Our target was a cupin domain-containing protein from Bacteroidota, possibly just one domain of it.

Target sequence: MSAVFLLGFLAAMGFKEKANPEKHIAISDFPKNMVINHLDDWGGMSVAVNEMPAGTDLGPLLEGLKNNSCQVPHWGYIIKGSLKMIYDEDGEVILNEGDLFYMPPGHSAVVLDDLKLLDFSPEKGMKQVVEHIEKKVAEMNQN

Starting minibinder sequence: SEEEEKEKEVEEILEEVKKYFKKMNLKVSEKNLREMAENLYELRDDEDKAYTYARWYVWGVIQNGGSKDFTLPLSAVQ

The two are predicted to dock like this:
Amino acid sequence: MSAVFLLGFLAAMGFKEKANPEKHIAISDFPKNMVINHLDDWGGMSVAVNEMPAGTDLGPLLEGLKNNSCQVPHWGYIIKGSLKMIYDEDGEVILNEGDLFYMPPGHSAVVLDDLKLLDFSPEKGMKQVVEHIEKKVAEMNQN
Amino acid sequence: SEEEEKEKEVEEILEEVKKYFKKMNLKVSEKNLREMAENLYELRDDEDKAYTYARWYVWGVIQNGGSKDFTLPLSAVQ
């Protein structure tokens, strides 16, 4: 047995994959990008399959955006785990495994249980949020 | 030999991990990145677990302010 599969995704860490699939992709074939794992501009949408460990707090990564939160709407599904949503105007909601969700503009989140989720959002807005998060990651690790 | 092939593969993994951590400005000691690479090697036959381990490691570093001493055991994904 060899590390060929492992080295393949490690070489792709932080780089975008080839052109998007035309109409479908199995989750097992989905790209394996770090931090934000998404297909960029798939029919005008950013389509993500993201995993994050319990305890992850997105709040610090959203500082500097309007209201220090994500202003891009998301739609999706909780595959595993749980997530506490924090909305600018509407308090907190816990999303659990098996939930469909709509996250209106103005939200942040804290991961409660090791999370895997499917997430759809408008590509243009989401591209800017992804760039912001990546910048914040680099800035926070200057300490 | 098998041991030489393992060492070569671990070094290749470490090279890619270092490249990523440098790109993202994530500061972890070389000793701990080598441990990460060795753990990823142990997970080489389960790509999904290896990917989850790598994500947990990266998110762990992010959440701990880029701690030079951050580590993540294999049991985290088992």

Every structure and every effect on binding here was computed rather than measured.

We began with the binder replacement Arg55Asn, which was predicted to strengthen binding greatly. In the binder's third helix, arginine had hydrogen-bonded to target Asn50 and to the backbone of Asn33, Val35 and Glu51. Asparagine kept just the Val35 and Glu51 bonds, along with the packing against Met34, while binder Trp59 gained its own bond to the target's Glu51 backbone. Perhaps the compact amide let the helix settle more snugly. This candidate became the reference, the design to beat.

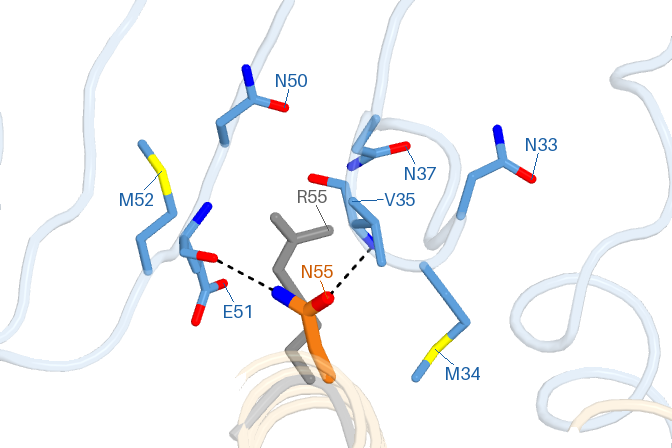
Arg55Asn near target Met34, Val35 and Glu51, with the old side chain in gray, the new one in orange and target residues in blue. The close-ups each come from a single predicted structure, whose polar contacts are dashed; the discussion ignores those that don't recur across predictions.

After Glu9Arg, in the first helix, predicted affinity stood about level with the reference. Glutamate had no steady partner, whereas arginine reached target Ala3. Elsewhere, binder Lys23 lost its hydrogen bond to the backbone of target Gly14. An extra contact brought no clear benefit, and the replacement was not kept.

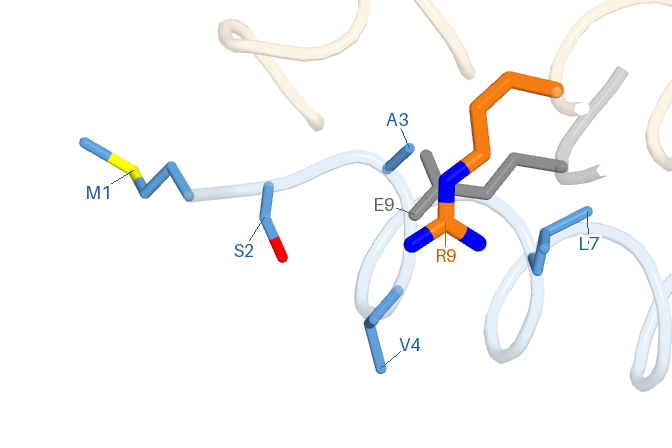
Glu9Arg near target Met1, Ser2 and Ala3.

Next came Leu40Val with Tyr51Arg, a candidate whose modelled binding was severely impaired. Valine, in the second helix, picked up target Phe5 and Phe9. Tyrosine, in the third, had lain against target Lys32, Asn33, Met34 and Glu51, bonding to the Asn33 backbone. Arginine shifted toward target Phe9, Ala12 and Met13, bonded to the Phe30 backbone instead, and brought its positive charge close to Lys32. Repulsion and lost ring packing were plausible causes, though we could not separate the two replacements. Neither was kept.

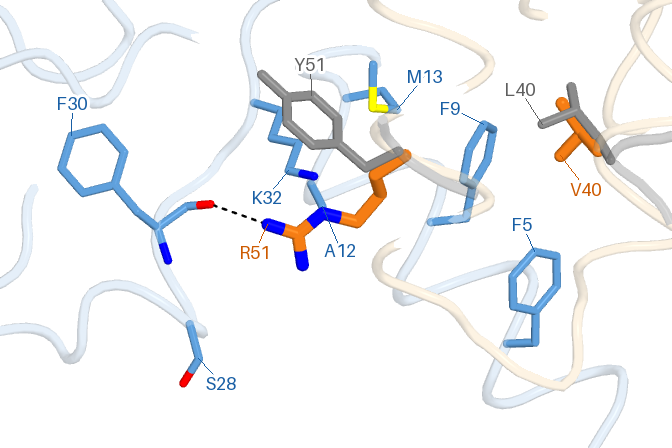
Leu40Val and Tyr51Arg near target Phe5, Phe9, Met13 and Lys32.

For Trp59Phe, the predicted change in binding was a decrease. This third-helix tryptophan had touched target Val35, Met52, Pro53, Thr56, Leu58 and Leu61. Phenylalanine no longer reached the two leucines and, having no ring nitrogen, gave up the hydrogen bond to the target's Glu51 backbone. Being aromatic was apparently not enough, so tryptophan stayed.

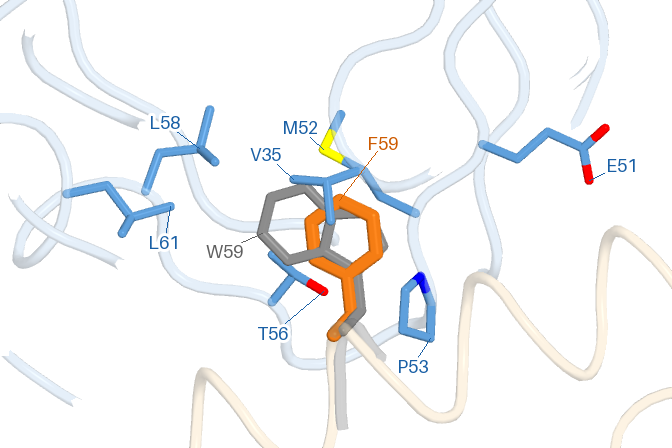
Trp59Phe among target Val35, Met52, Pro53, Leu58 and Leu61.

Carrying Leu43Val and Glu47Lys, the modelled complex appeared about as stable as the reference. Binder position 43 had no steady target contact with either side chain. At the start of the third helix, Glu47 had rested against target Lys32, which the new lysine only grazed. You might have expected a penalty for reversing that charge, but the glutamate had shown no salt bridge to lose. The reference stood.

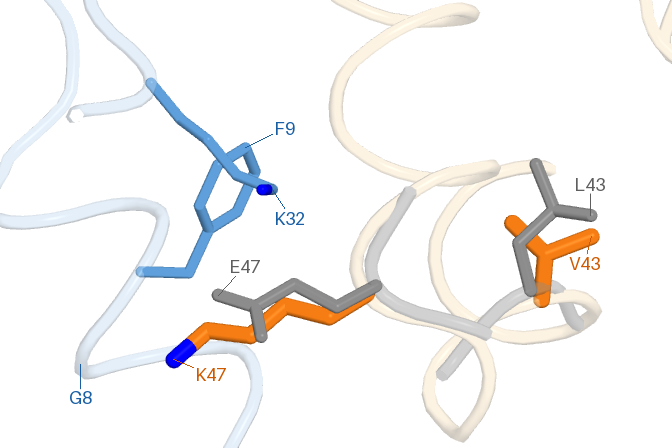
Leu43Val and Glu47Lys with target Gly8, Phe9 and Lys32.

In our computations, Leu40Ile was predicted to leave binding essentially unchanged. Isoleucine reached target Phe9, where leucine had made no steady contact, while binder Val58 lost touch with target Met34. Reshaping this hydrophobic side chain seemed to matter little, and we kept leucine.

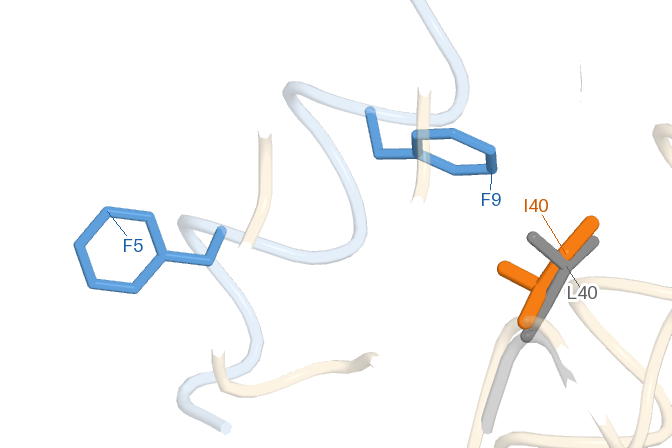
Leu40Ile beside target Phe5 and Phe9.

With Ala54Phe, predicted affinity fell below the reference. The small third-helix alanine had sat against target Phe9 and Met34. Phenylalanine touched Phe9, Leu10 and Met13 but not Met34, and binder Tyr20 lost Met34 too. A hydrophobic ring suited these neighbours chemically, but its bulk may have disturbed the surrounding fit. Alanine stayed.

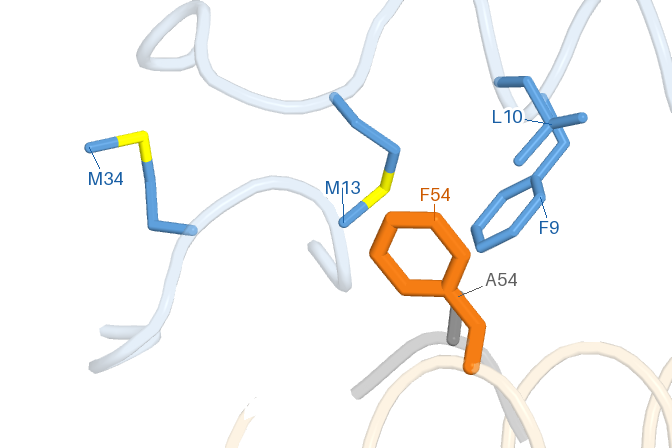
Ala54Phe among target Phe9, Leu10, Met13 and Met34.

As for Asn55Gln, its predicted binding was badly impaired. This candidate could not be placed reliably on the target, so we had no new contacts to interpret. Glutamine offers the same amide as asparagine, one carbon farther out, which suggested that the bonds to the backbone of target Val35 and Glu51 depended on precise geometry. Length alone could not explain it, since the longer arginine had made both. We kept asparagine.

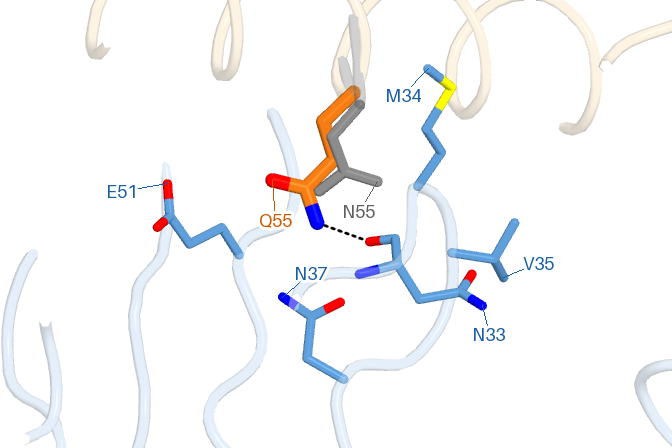
Asn55Gln near target Met34, Val35 and Glu51.

Glu9Trp together with Ala54Leu produced a decrease in predicted binding. Tryptophan found target Leu6 and Phe9, where glutamate had no steady partner. Leucine kept target Met34 and added Met13 and Phe15, but lost alanine's contact with Phe9. A larger residue at binder position 54 had again accompanied a setback, consistent with crowding, although the tryptophan could have contributed. Both were dropped.

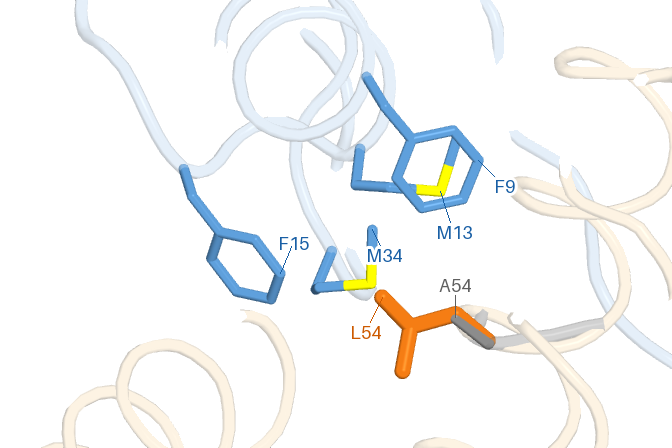
Ala54Leu among target Phe9, Met13, Phe15 and Met34.

With Asn55Lys, the modelled complex appeared far less stable than the reference. Lysine still touched target Met34 and formed a salt bridge with Glu51, which sounds attractive. But the hydrogen bonds to the backbone of target Val35 and Glu51 were gone, and the charge pair apparently could not make up for them. The reference remained.

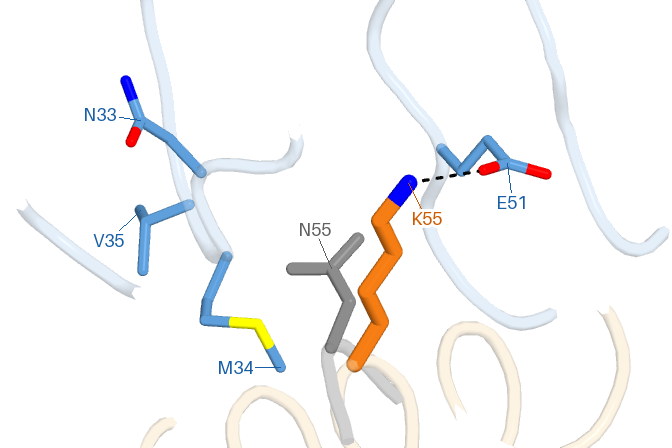
Asn55Lys beside target Met34, Val35 and Glu51.

Our calculations predicted that Tyr20Arg would weaken binding. In the first helix, tyrosine had lain against target Met13 and Met34. Arginine held on to Met34 but exchanged Met13 for Phe15. Methionines pack well against aromatic rings, and a flexible, charged side chain was probably a poorer partner. Tyrosine stayed.

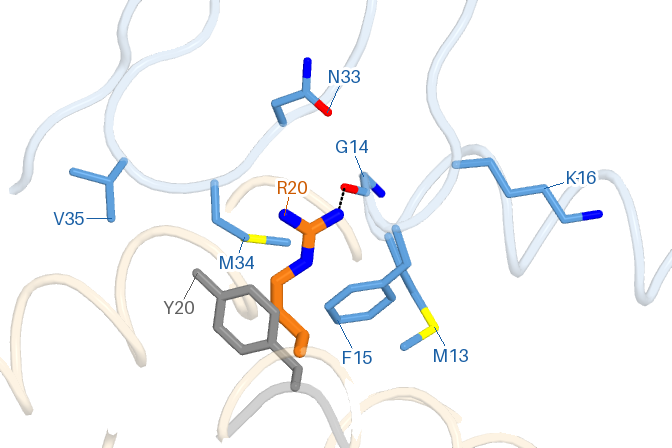
Tyr20Arg near target Met13, Phe15 and Met34.

After Trp56Arg, expected affinity stood below that of the reference. This third-helix tryptophan had touched target Pro53 and Asp114. Arginine kept Pro53 and formed a salt bridge with Asp114, while more distant contacts slipped, including binder Leu26 against target Val137. Once more, a new salt bridge came without a predicted gain, and the local contacts did not explain why. We left it behind.

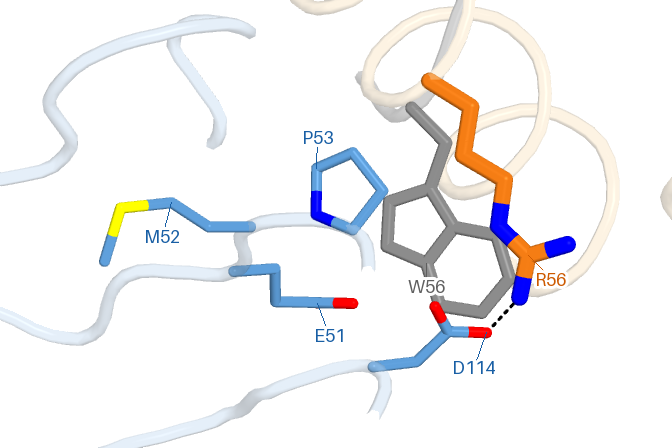
Trp56Arg beside target Pro53 and Asp114.

The candidate combining Glu16Ala and Trp56Asp showed improved binding in the prediction. Alanine, in the first helix, touched target Leu10 as glutamate had. Aspartate kept target Pro53 and gave up Asp114, while binder Ile62 gained target Met140. Removing a charge beside a leucine may have helped, as might shedding bulk at position 56, but neither replacement was tested alone. Both went into the new reference.

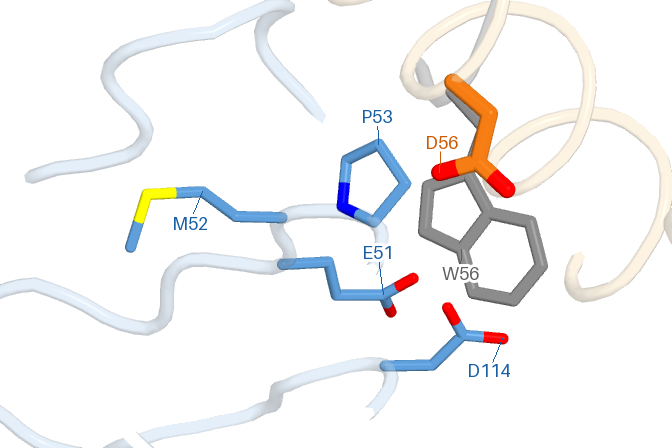
Trp56Asp near target Glu51, Pro53 and Asp114.

On this new background, the predicted change for Asn55Lys was a large decrease. Lysine again lost both bonds to the backbone of target Val35 and Glu51, and this time it merely rested against Glu51, without a salt bridge. Seeing that penalty in two settings strengthened the case for the backbone bonds. Asparagine stayed.

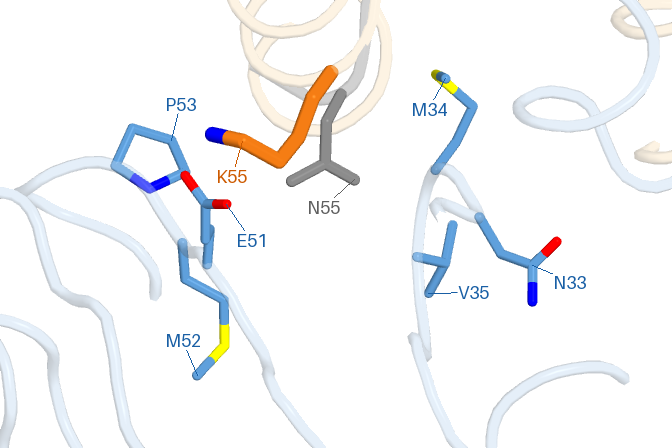
Asn55Lys near target Val35, Glu51 and Met52.

Carrying Leu26Ile and Trp59Ile, the complex was predicted to be much less stable than the reference. No dependable binding arrangement emerged. Leu26, in a binder loop, had touched target Val137, while Trp59 had spanned the patch from target Val35 to Leu61. Given the earlier phenylalanine result, losing tryptophan's broad ring and hydrogen bond was the natural suspect, but the loop replacement could have mattered too. Neither was kept.

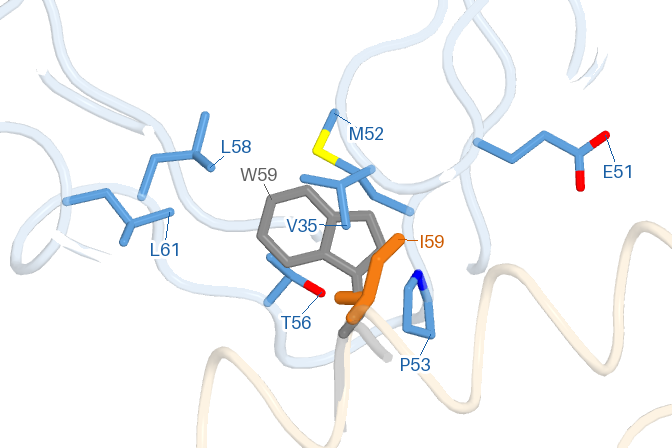
Trp59Ile, laid onto the earlier design's pose, among target Val35, Met52, Pro53, Leu58 and Leu61.

Ser67Arg was computed to leave binding about where it was. Neither side chain made steady target contact from this loop after the third helix. Binder Asn25 and Gly66 gained hydrogen bonds to target Gln142 and Asn141, respectively, while binder Ile62 lost target Met140. These shifts brought no clear advantage, so serine remained.

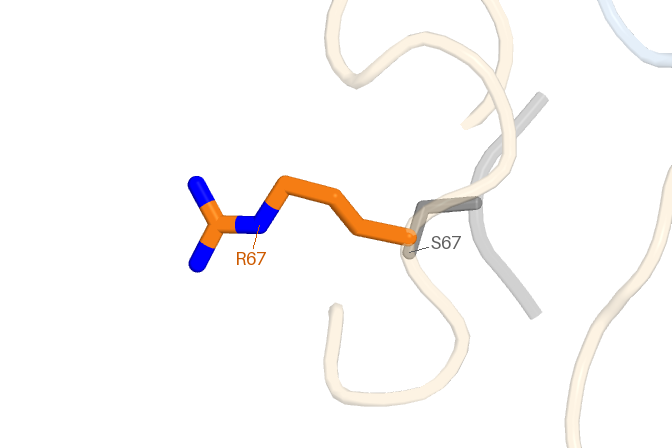
Ser67Arg, with no target residue close enough to be drawn.

With Gln63Asn, predicted affinity rose above the reference. Near the end of the third helix, glutamine had simply rested against target Thr56. Asparagine kept that contact and added a hydrogen bond to the same residue, suggesting that the shorter side chain positioned its amide better. This candidate became the reference.

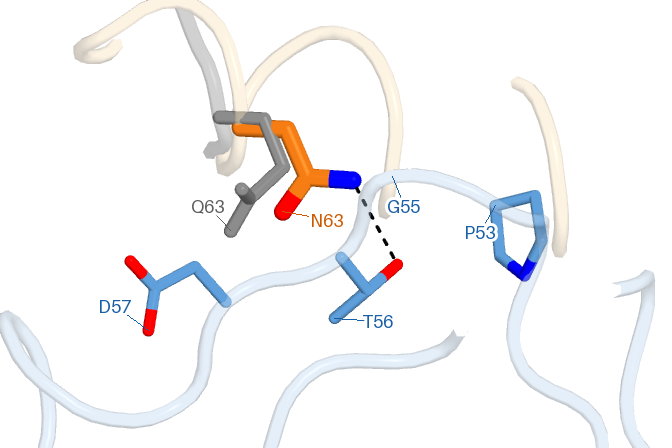
Gln63Asn near target Pro53, Gly55, Thr56 and Asp57.

For Lys8Glu, modelled binding was essentially unchanged. Neither lysine nor glutamate steadily touched the target from this first-helix position, which probably explained why reversing the charge mattered so little. We did not keep it.

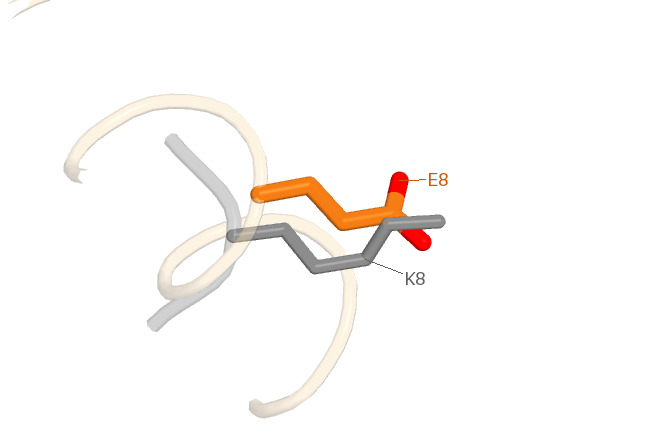
Lys8Glu, with no target residue near enough to be drawn.

The best design overall therefore carried Glu16Ala, Arg55Asn, Trp56Asp and Gln63Asn. Its interface was confidently modelled, and it was predicted to bind far better than the starting design.

Final sequence: SEEEEKEKEVEEILEAVKKYFKKMNLKVSEKNLREMAENLYELRDDEDKAYTYANDYVWGVINNGGSKDFTLPLSAVQ

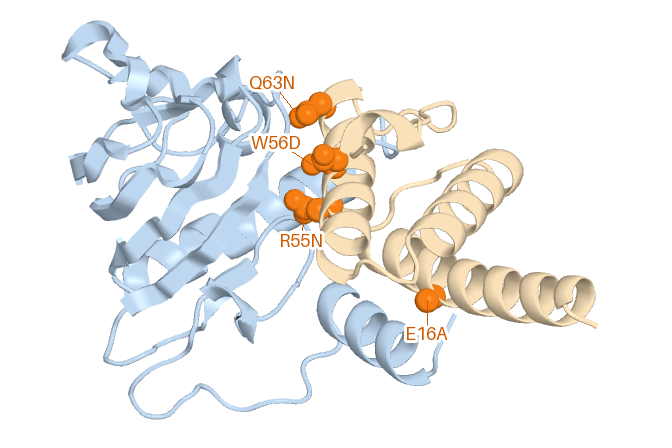
The whole final complex, with the target in pale blue, the binder in pale orange and the side chains that differ from the start as orange spheres.

So what did this target want from a binder? Above all, the predictions favored a well-fitted third helix. That meant asparagine at binder position 55, bonding to the backbone of target Val35 and Glu51, and tryptophan at 59, covering the largely hydrophobic patch of target Val35, Met52, Pro53, Leu58 and Leu61. A second asparagine, at 63, supplied a hydrogen bond to target Thr56.

Around that core, the predictions favored tyrosine at binder position 20 against target Met13 and Met34, and a small residue at 54 beside target Phe9. Tyrosine at 51, along target Lys32 to Met34, looked worth keeping, and alanine at 16 with aspartate at 56 looked worth adopting, though all three were judged only in paired replacements. The substitutions tried at binder positions 8, 43, 47 and 67 made little difference.

The predictions argued against glutamine, lysine or a return to arginine at 55, a smaller side chain at 59, added bulk at 54, and arginine at 20, 56 or probably 51. Added salt bridges and hydrophobic contacts were no guarantee of progress. What the predictions favored was short polar side chains placed precisely beside well-packed aromatic rings.